# Designing a nanobody against N-alpha-acetyltransferase 11

Target sequence: MNIRNARPDDLMNMQHCNLLCLPENYQMKYYFYHGLSWPQLSYIAEDEDGKIVGYVLAKMEEDPDDVPHGHITSLAVKRSHRRLGLAQKLMDQASRAMIENFGAKYVSLHVRKSNRAALHLYSNTLNFQVSEVEPKYYADGEDAYAMKRDLSQMTDELRRQLVLKKNRYVVLGSEETQGGTLPDAGEACLPKNPTSKDSGSSDSTDVQDSSEDLDSIS

Starting nanobody sequence: EVQLVESGGGLVQPGGSLRLSCAASGRTSGNYLMGWYRQAPGKGRELVAGILVKTGTPGYADSVKGRFTISRDNAKNTLYLQMNSLRPEDTAVYYCAFFLISDYRRRINFETYWGQGTLVTVSS

Co-folded model of the target and the binder:
Amino acid sequence: MNIRNARPDDLMNMQHCNLLCLPENYQMKYYFYHGLSWPQLSYIAEDEDGKIVGYVLAKMEEDPDDVPHGHITSLAVKRSHRRLGLAQKLMDQASRAMIENFGAKYVSLHVRKSNRAALHLYSNTLNFQVSEVEPKYYADGEDAYAMKRDLSQMTDELRRQLVLKKNRYVVLGSEETQGGTLPDAGEACLPKNPTSKDSGSSDSTDVQDSSEDLDSIS
Amino acid sequence: EVQLVESGGGLVQPGGSLRLSCAASGRTSGNYLMGWYRQAPGKGRELVAGILVKTGTPGYADSVKGRFTISRDNAKNTLYLQMNSLRPEDTAVYYCAFFLISDYRRRINFETYWGQGTLVTVSS
């Protein structure tokens, strides 16, 4: 199982993964827009044969009145691979990339009010908080929760890991007070129990993408 | 408000090459994607290749990777598709597409314009 940055050549396979996993699908122009505009921000999970089993599609929002922030447009993991914490790893990779490449202070998404499994993942495992309710956000008229995850803790941990990495190279028998622990908040917060978390999820996988009222999911 | 005119289609033998052109005119400023789609008889219209004009970064469908190259001449406002190693399954009407992007306040909208299409036939 491997997670890597999506390349332009992966975008069609990401859409194919979406078609197999979710009832609401984005047209290829959405994948091209994201993948070609922010090549650093989208990630795929692939099996030992190189076949895509999950992805995250992400972008930066351009709002001059706000701090830099990213947005998760789509997140999908095939049902056969949901027991492995892949959604969490994909989200954390995208968030790290937003910090490192664009200085993001938070990341946002939208989720259907009825999607209890995704709400549980975002709230309890990934530390997103509801910021507002957007009425009739989805094409079928369902409301969305707009959710945000503050990235300051992840930023501080990445900076600490960079300092510890430099210190380990030159340390002569002294262990700096390093955690050595990855800031995988998601892994620590598991219970990504592989059972039945996709019930009530219109997006199927563990989690749904965050932006649904655009050119409708085809 | 945006007009697209394709050219360069025709009959070619398997293994041959063609270059398609798409001249864009009208209001072409702003943030946009361009792409080539194709529609084979009895099939839906599918994306073949796309390019984000701002960065010039191309993307390709798996069926054409390594054989087709999308490019753009910014001065002429013209999109190209170089098609090499053509196969009978590449036979289709090829359409140029222009997607004007409005990405504002967590909403992405596309305003879509199509050309009339140019026929490519790959046959012995």

The site centres on a target helix bearing Met28, Lys29, Tyr30, Phe32, Tyr33, Leu36 and Ser37, with Lys59 and several acidic loop residues also at the interface. Numbering is sequential along each chain, not by an antibody scheme. All structures, and every verdict on binding, come from computation rather than measurement.

## Step 1: Thr57 to Leu

Q: What does replacing the binder's Thr57, in CDR2, with Leu do?

A: The design is predicted to bind better and becomes the current lead. Thr57 rests on target Leu36, while Leu also reaches Pro39, probably suiting this nonpolar patch. Binder Thr55 gains a hydrogen bond to the Leu36 backbone.

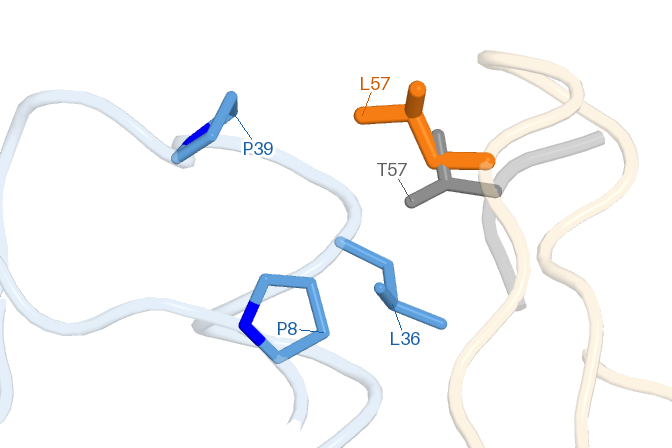
Thr57 to Leu, with the old side chain gray, the new one orange, and target Pro8, Leu36 and Pro39 blue. In every panel, a dashed line is a polar contact in that particular model; some don't hold up in repeat predictions, and the text doesn't count them.

## Step 2: Leu52 to Thr, Tyr104 to Arg

Q: How do Leu52 to Thr in CDR2 and Tyr104 to Arg in CDR3 fare together?

A: Predicted binding improves, so both join the current lead. Thr52 keeps target Leu36 but lets go of Ser37, and binder Lys54 settles against Ser37 and Trp38, perhaps using the freed space. Position 104 has no steady contact either way. Neither replacement can be credited separately.

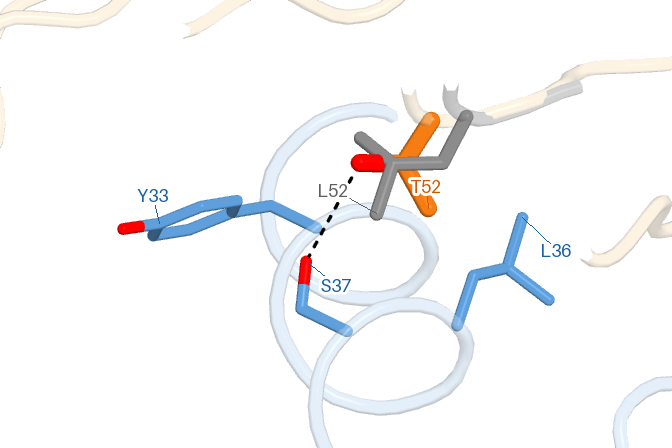
Leu52 to Thr, with target Tyr33, Leu36 and Ser37.

## Step 3: Arg105 to Gly

Q: What follows when Arg105 in CDR3 becomes Gly?

A: Predicted binding is about the same, and the current lead stands. Neither residue holds the target steadily. Binder Arg106 loses a backbone hydrogen bond to target Tyr137, apparently at little cost.

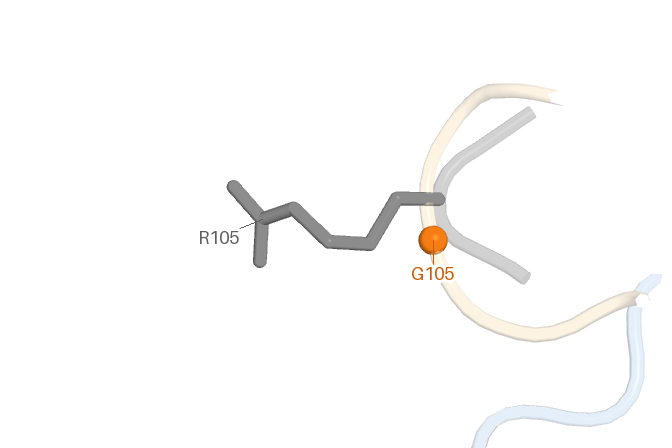
Arg105 to Gly, with no target residue close enough to draw.

## Step 4: Ile108 to Val

Q: Does shortening Ile108 in CDR3 to Val matter?

A: The variant is predicted to bind about as well and is not kept. Val retains the backbone hydrogen bond to target Tyr30 and the packing against Tyr30 and Tyr33, giving up only Lys59. The aromatic contacts may be the more important ones.

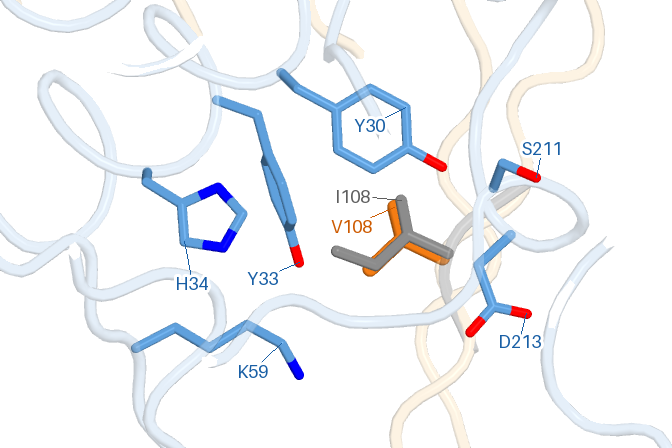
Ile108 to Val, with target residues including Tyr30, Tyr33 and Lys59.

## Step 5: Ile101 to Phe

Q: What is the effect of Ile101 to Phe in CDR3?

A: Predicted binding holds level, so Ile stays. The ring adds target Lys29 to the existing Tyr33 contact, but the pose shifts and binder Ile108 loses its backbone hydrogen bond to Tyr30. Gain and loss may cancel.

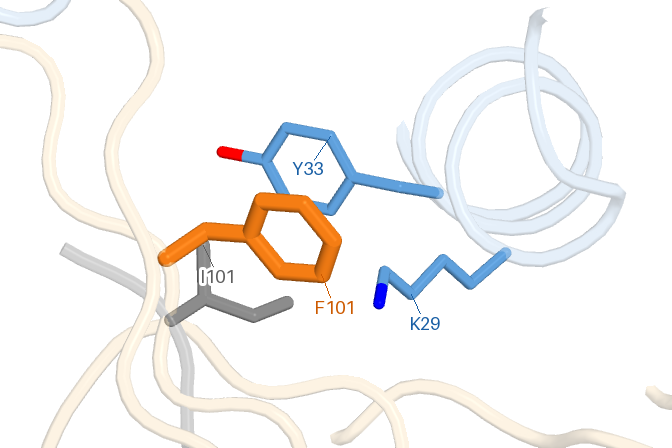
Ile101 to Phe, with target Lys29 and Tyr33.

## Step 6: Pro58 to Thr, Phe99 to Tyr

Q: What happens with Pro58 to Thr in CDR2 plus Phe99 to Tyr in CDR3?

A: This pair is predicted to bind worse and is dropped. Position 58 still only grazes target Pro8 and Leu36, and position 99 still lies against Lys29. Binder Thr112 gains a hydrogen bond to Lys29, while binder Lys54 leaves Ser37. These small changes do not clearly explain the decline.

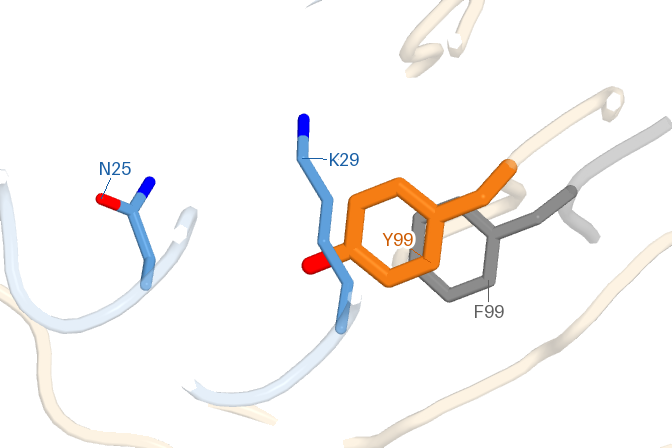
Phe99 to Tyr, with target Asn25 and Lys29.

## Step 7: Leu33 to Val, Leu57 to Phe, Ile108 to Gln

Q: How does the binder respond to Leu33 to Val, Leu57 to Phe and Ile108 to Gln, one in each CDR?

A: It is predicted to bind far worse, and all are discarded. In the current lead, Leu33 covers target Lys29 and Phe32, Leu57 covers Leu36 and Pro39, and Ile108 meets Tyr30, Tyr33 and Lys59. The variant has no reliable pose, so its contacts cannot be read. Disturbing several hydrophobic anchors at once may be too much.

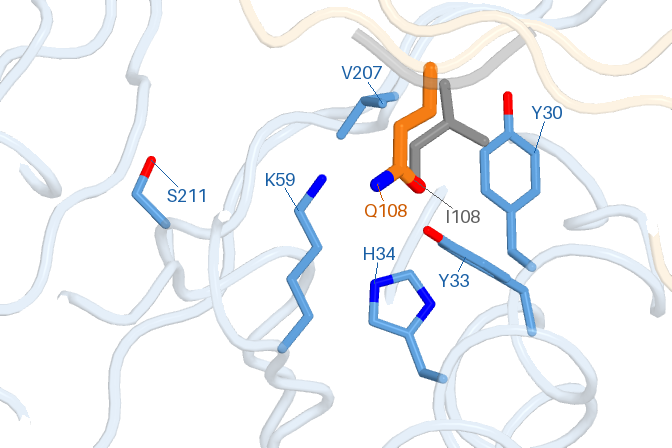
Ile108 to Gln, with target residues including Tyr30, Tyr33 and Lys59.

## Step 8: Gly50 to Trp

Q: What comes of replacing Gly50 in CDR2 with Trp?

A: Predicted binding worsens, and Gly stays. Gly only brushes target Phe32 and Leu36. Trp presses against Phe32, but the pose moves, parting binder Leu47 from target Met28 and binder Ala61 from target Met12. There seems to be too little room for the ring.

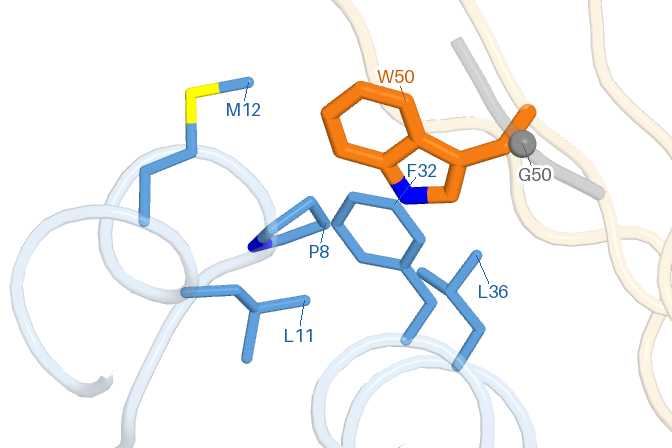
Gly50 to Trp, with target residues including Met12, Phe32 and Leu36.

## Step 9: Pro58 to Tyr, Gly59 to Gln, Phe99 to Tyr

Q: What if Pro58 to Tyr and Gly59 to Gln in CDR2 accompany Phe99 to Tyr?

A: The prediction is far worse binding, so none is kept. Tyr58 finds no steady partner, Gln59 leans on target Pro8 and Leu36, which Gly only skimmed, and Tyr99 stays on Lys29. The pose shifts: binder Leu33 trades Lys29 for Tyr33, Leu47 loses Met28, and Lys54 loses Ser37. Binder Asp62 gains a backbone hydrogen bond to target Asp9 but brings like charges close. Added CDR2 bulk may be displacing the binder.

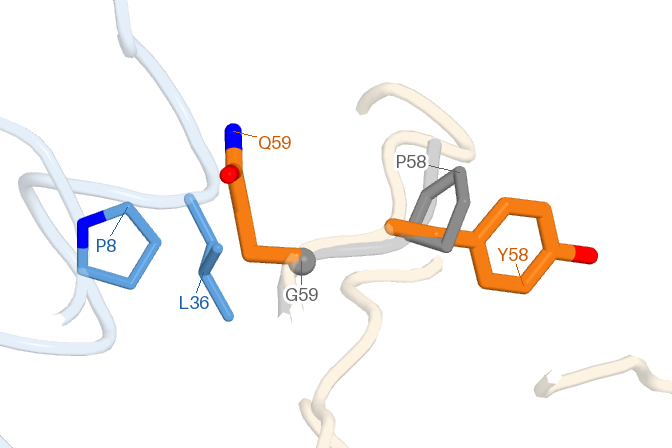
Gly59 to Gln and Pro58 to Tyr, with the old binder laid onto the new pose beside target Pro8 and Leu36.

## Step 10: Gly50 to Glu, Thr52 to Gln, Leu57 to Tyr

Q: How do Gly50 to Glu, Thr52 to Gln and Leu57 to Tyr, all in CDR2, turn out?

A: The design is predicted to bind worse, leaving the current lead in place. Glu50 meets target Phe32, Gln52 keeps Leu36 and adds a hydrogen bond to Ser37, and Tyr57 retains Leu36 and Pro39. Yet binder Leu47 loses Met28, Lys54 loses Ser37, and Leu33 moves from Lys29 to Tyr33. Crowding is plausible, though no single replacement is isolated.

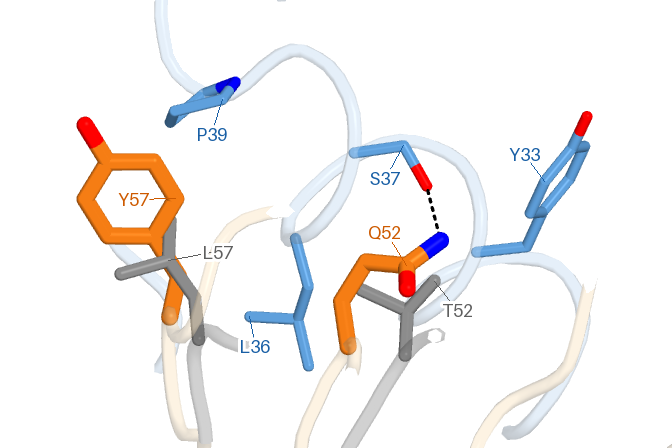
Thr52 to Gln and Leu57 to Tyr, with target Tyr33, Leu36, Ser37 and Pro39.

## Step 11: Phe99 to His, Arg106 to Gly, Ile108 to Val

Q: What results from Phe99 to His, Arg106 to Gly and Ile108 to Val in CDR3?

A: The combination is predicted to bind better and becomes the current lead. His99 stays on target Lys29, and Val108 keeps Tyr30, Tyr33 and Lys59. Removing Arg106 forfeits packing on His110, salt bridges to Glu132 and Glu134, and a backbone hydrogen bond to Tyr137. Instead, binder Gly106 and Arg105 make backbone hydrogen bonds to target Glu61, and binder Asp62 reaches Met12.

Glycine's flexibility may let the loop settle against Glu61. Val108 alone was neutral, which points toward the other replacements without separating them.

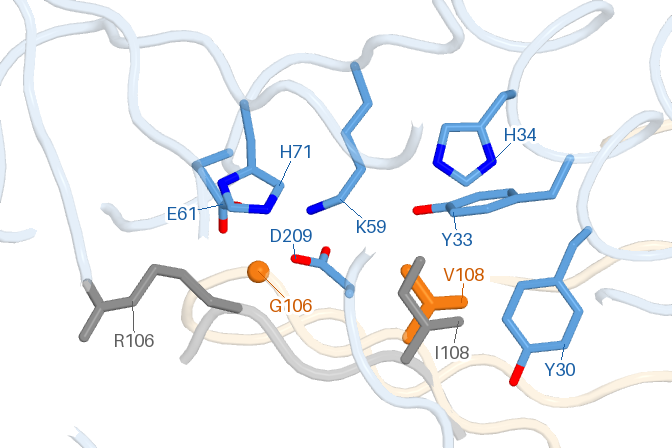
Arg106 to Gly and Ile108 to Val, with target residues including Tyr30, Tyr33, Lys59 and Glu61.

## Step 12: Thr52 to Asn

Q: What does Thr52 to Asn in CDR2 do?

A: Asn is predicted to bind worse, so Thr remains. It keeps target Leu36 and adds a hydrogen bond to Ser37, but binder Lys54 loses Ser37 and Trp38, and binder Thr112 loses its hydrogen bond to Asp215. Leu, Gln and Asn at position 52 all reach Ser37, and each may be crowding out Lys54.

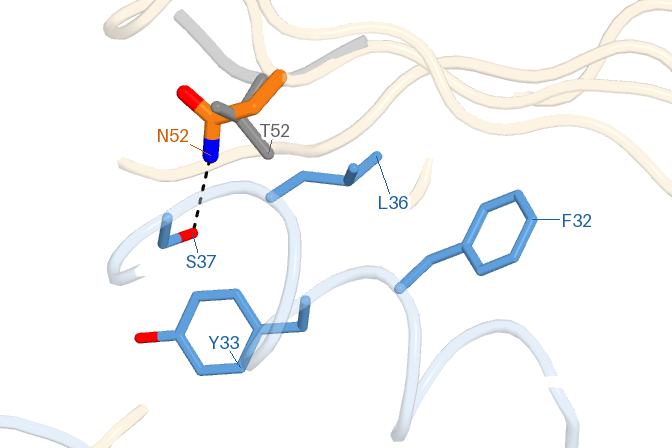
Thr52 to Asn, with target Phe32, Tyr33, Leu36 and Ser37.

## Step 13: Asn31 to Asp, Leu33 to Tyr

Q: How do Asn31 to Asp and Leu33 to Tyr in CDR1 affect the design?

A: Predicted binding is far worse, and both are dropped. Asn31 hydrogen-bonds to target Tyr33, whereas Asp loses that bond and sits near the like-charged target Glu62. The binder's new Tyr33 hydrogen-bonds to the Lys29 backbone but swaps Phe32 for the target's Tyr33. The pose shifts, and binder Thr112 releases Asp215. Repulsion and bulk could both contribute.

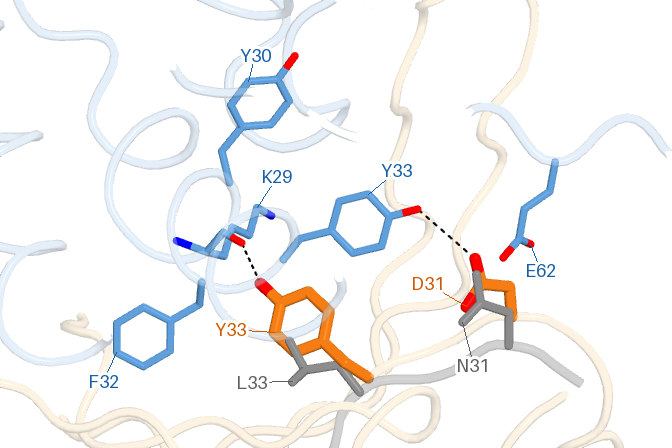
Leu33 to Tyr and Asn31 to Asp, with target residues including Lys29, Phe32, Tyr33 and Glu62.

## Step 14: Gly50 to Lys

Q: What happens when Gly50 in CDR2 becomes Lys?

A: The binder is predicted to bind worse, and Gly is retained. Lys lies against target Lys29 and Phe32, but the pose shifts, separating binder Leu47 from Met28, Asp62 from Met12, and Arg105 from Glu61. Designs with Trp, Glu or Lys here all lose the Met28 contact, suggesting that size matters more than charge.

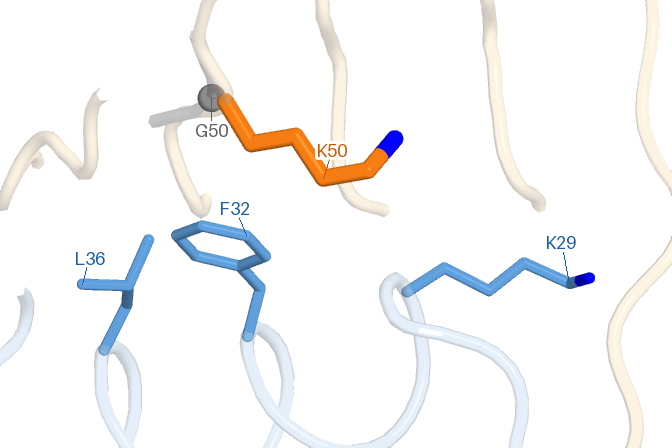
Gly50 to Lys, with target Lys29, Phe32 and Leu36.

## Step 15: Glu111 to Tyr

Q: What does Glu111 to Tyr in CDR3 change?

A: Predicted binding hardly moves, and the current lead stands. Tyr packs against target Leu214, which Glu only grazes, and binder Arg105 gains a salt bridge to Glu132. The contacts do not explain why no benefit follows.

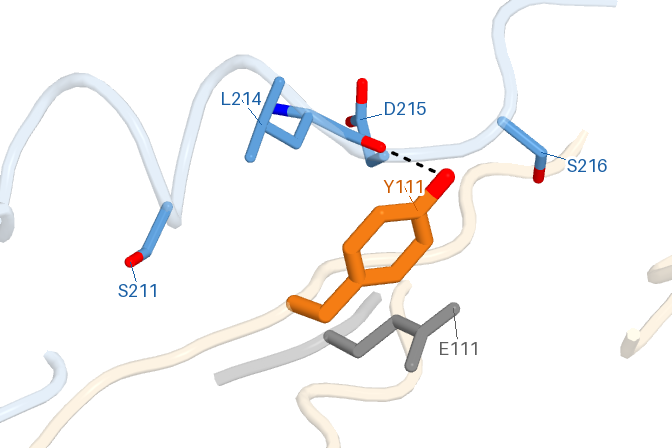
Glu111 to Tyr, with target Ser211, Leu214, Asp215 and Ser216.

## Step 16: Arg105 to Gly, Val108 to Ile, Asn109 to Thr

Q: How do Arg105 to Gly, Val108 to Ile and Asn109 to Thr in CDR3 fare?

A: The variant is predicted to bind about equally well and is not adopted. Gly105 preserves the backbone hydrogen bond to target Glu61, which needs no side chain. Ile108 keeps the packing but loses the backbone hydrogen bond to Tyr30, and Thr109 lacks Asn's bond to the Glu212 backbone. These losses appear tolerable.

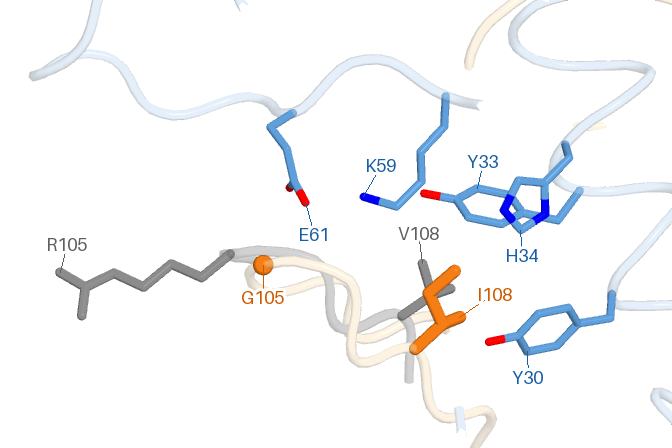
Val108 to Ile and Arg105 to Gly, with target residues including Tyr30, Tyr33, Lys59 and Glu61.

## The final design

The best design comes from step 11 and carries Thr52, Leu57, His99, Arg104, Gly106 and Val108. It is predicted to bind far better than the start, with a confidently modelled interface.

Final nanobody sequence: EVQLVESGGGLVQPGGSLRLSCAASGRTSGNYLMGWYRQAPGKGRELVAGITVKTGLPGYADSVKGRFTISRDNAKNTLYLQMNSLRPEDTAVYYCAFHLISDRRGRVNFETYWGQGTLVTVSS

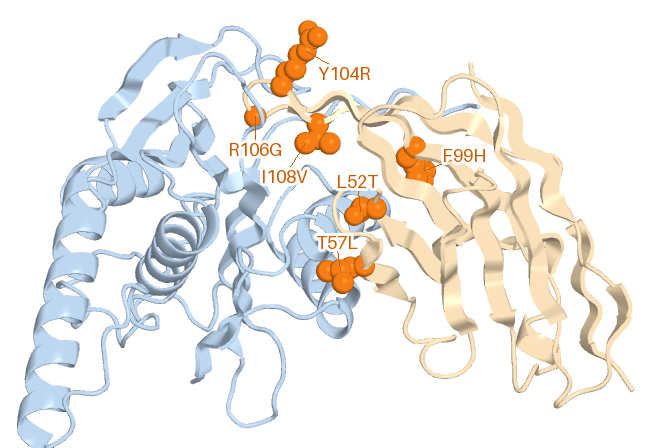
The final complex, with the target pale blue, the binder pale orange, and side chains that differ from the start as orange spheres.

## What this target wants from a binder

The predictions favor hydrophobic cover for the target helix: binder Leu33 and Leu47 on Phe32, Leu57 on Leu36 and Pro39, and Ile101, Phe110 and either Val or Ile at 108 around Tyr33. His99 lies against target Lys29.

Polar contacts surround this core. Binder Asn31 and Asp103 hydrogen-bond to target Tyr33, and salt bridges join binder Asp103, Lys54 and Lys65 to target Lys59, Glu62 and Asp9, respectively. The favored designs have a compact Thr52, apparently leaving room for Lys54, and Gly106, whose backbone meets target Glu61.

The predictions disfavor large side chains at position 50 and longer ones at 52. With less certainty, since these replacements came in groups, they also argue against bulk at 58 and 59, changing Leu33, and an acid at 31 near target Glu62. A new contact tends not to pay when it displaces existing ones.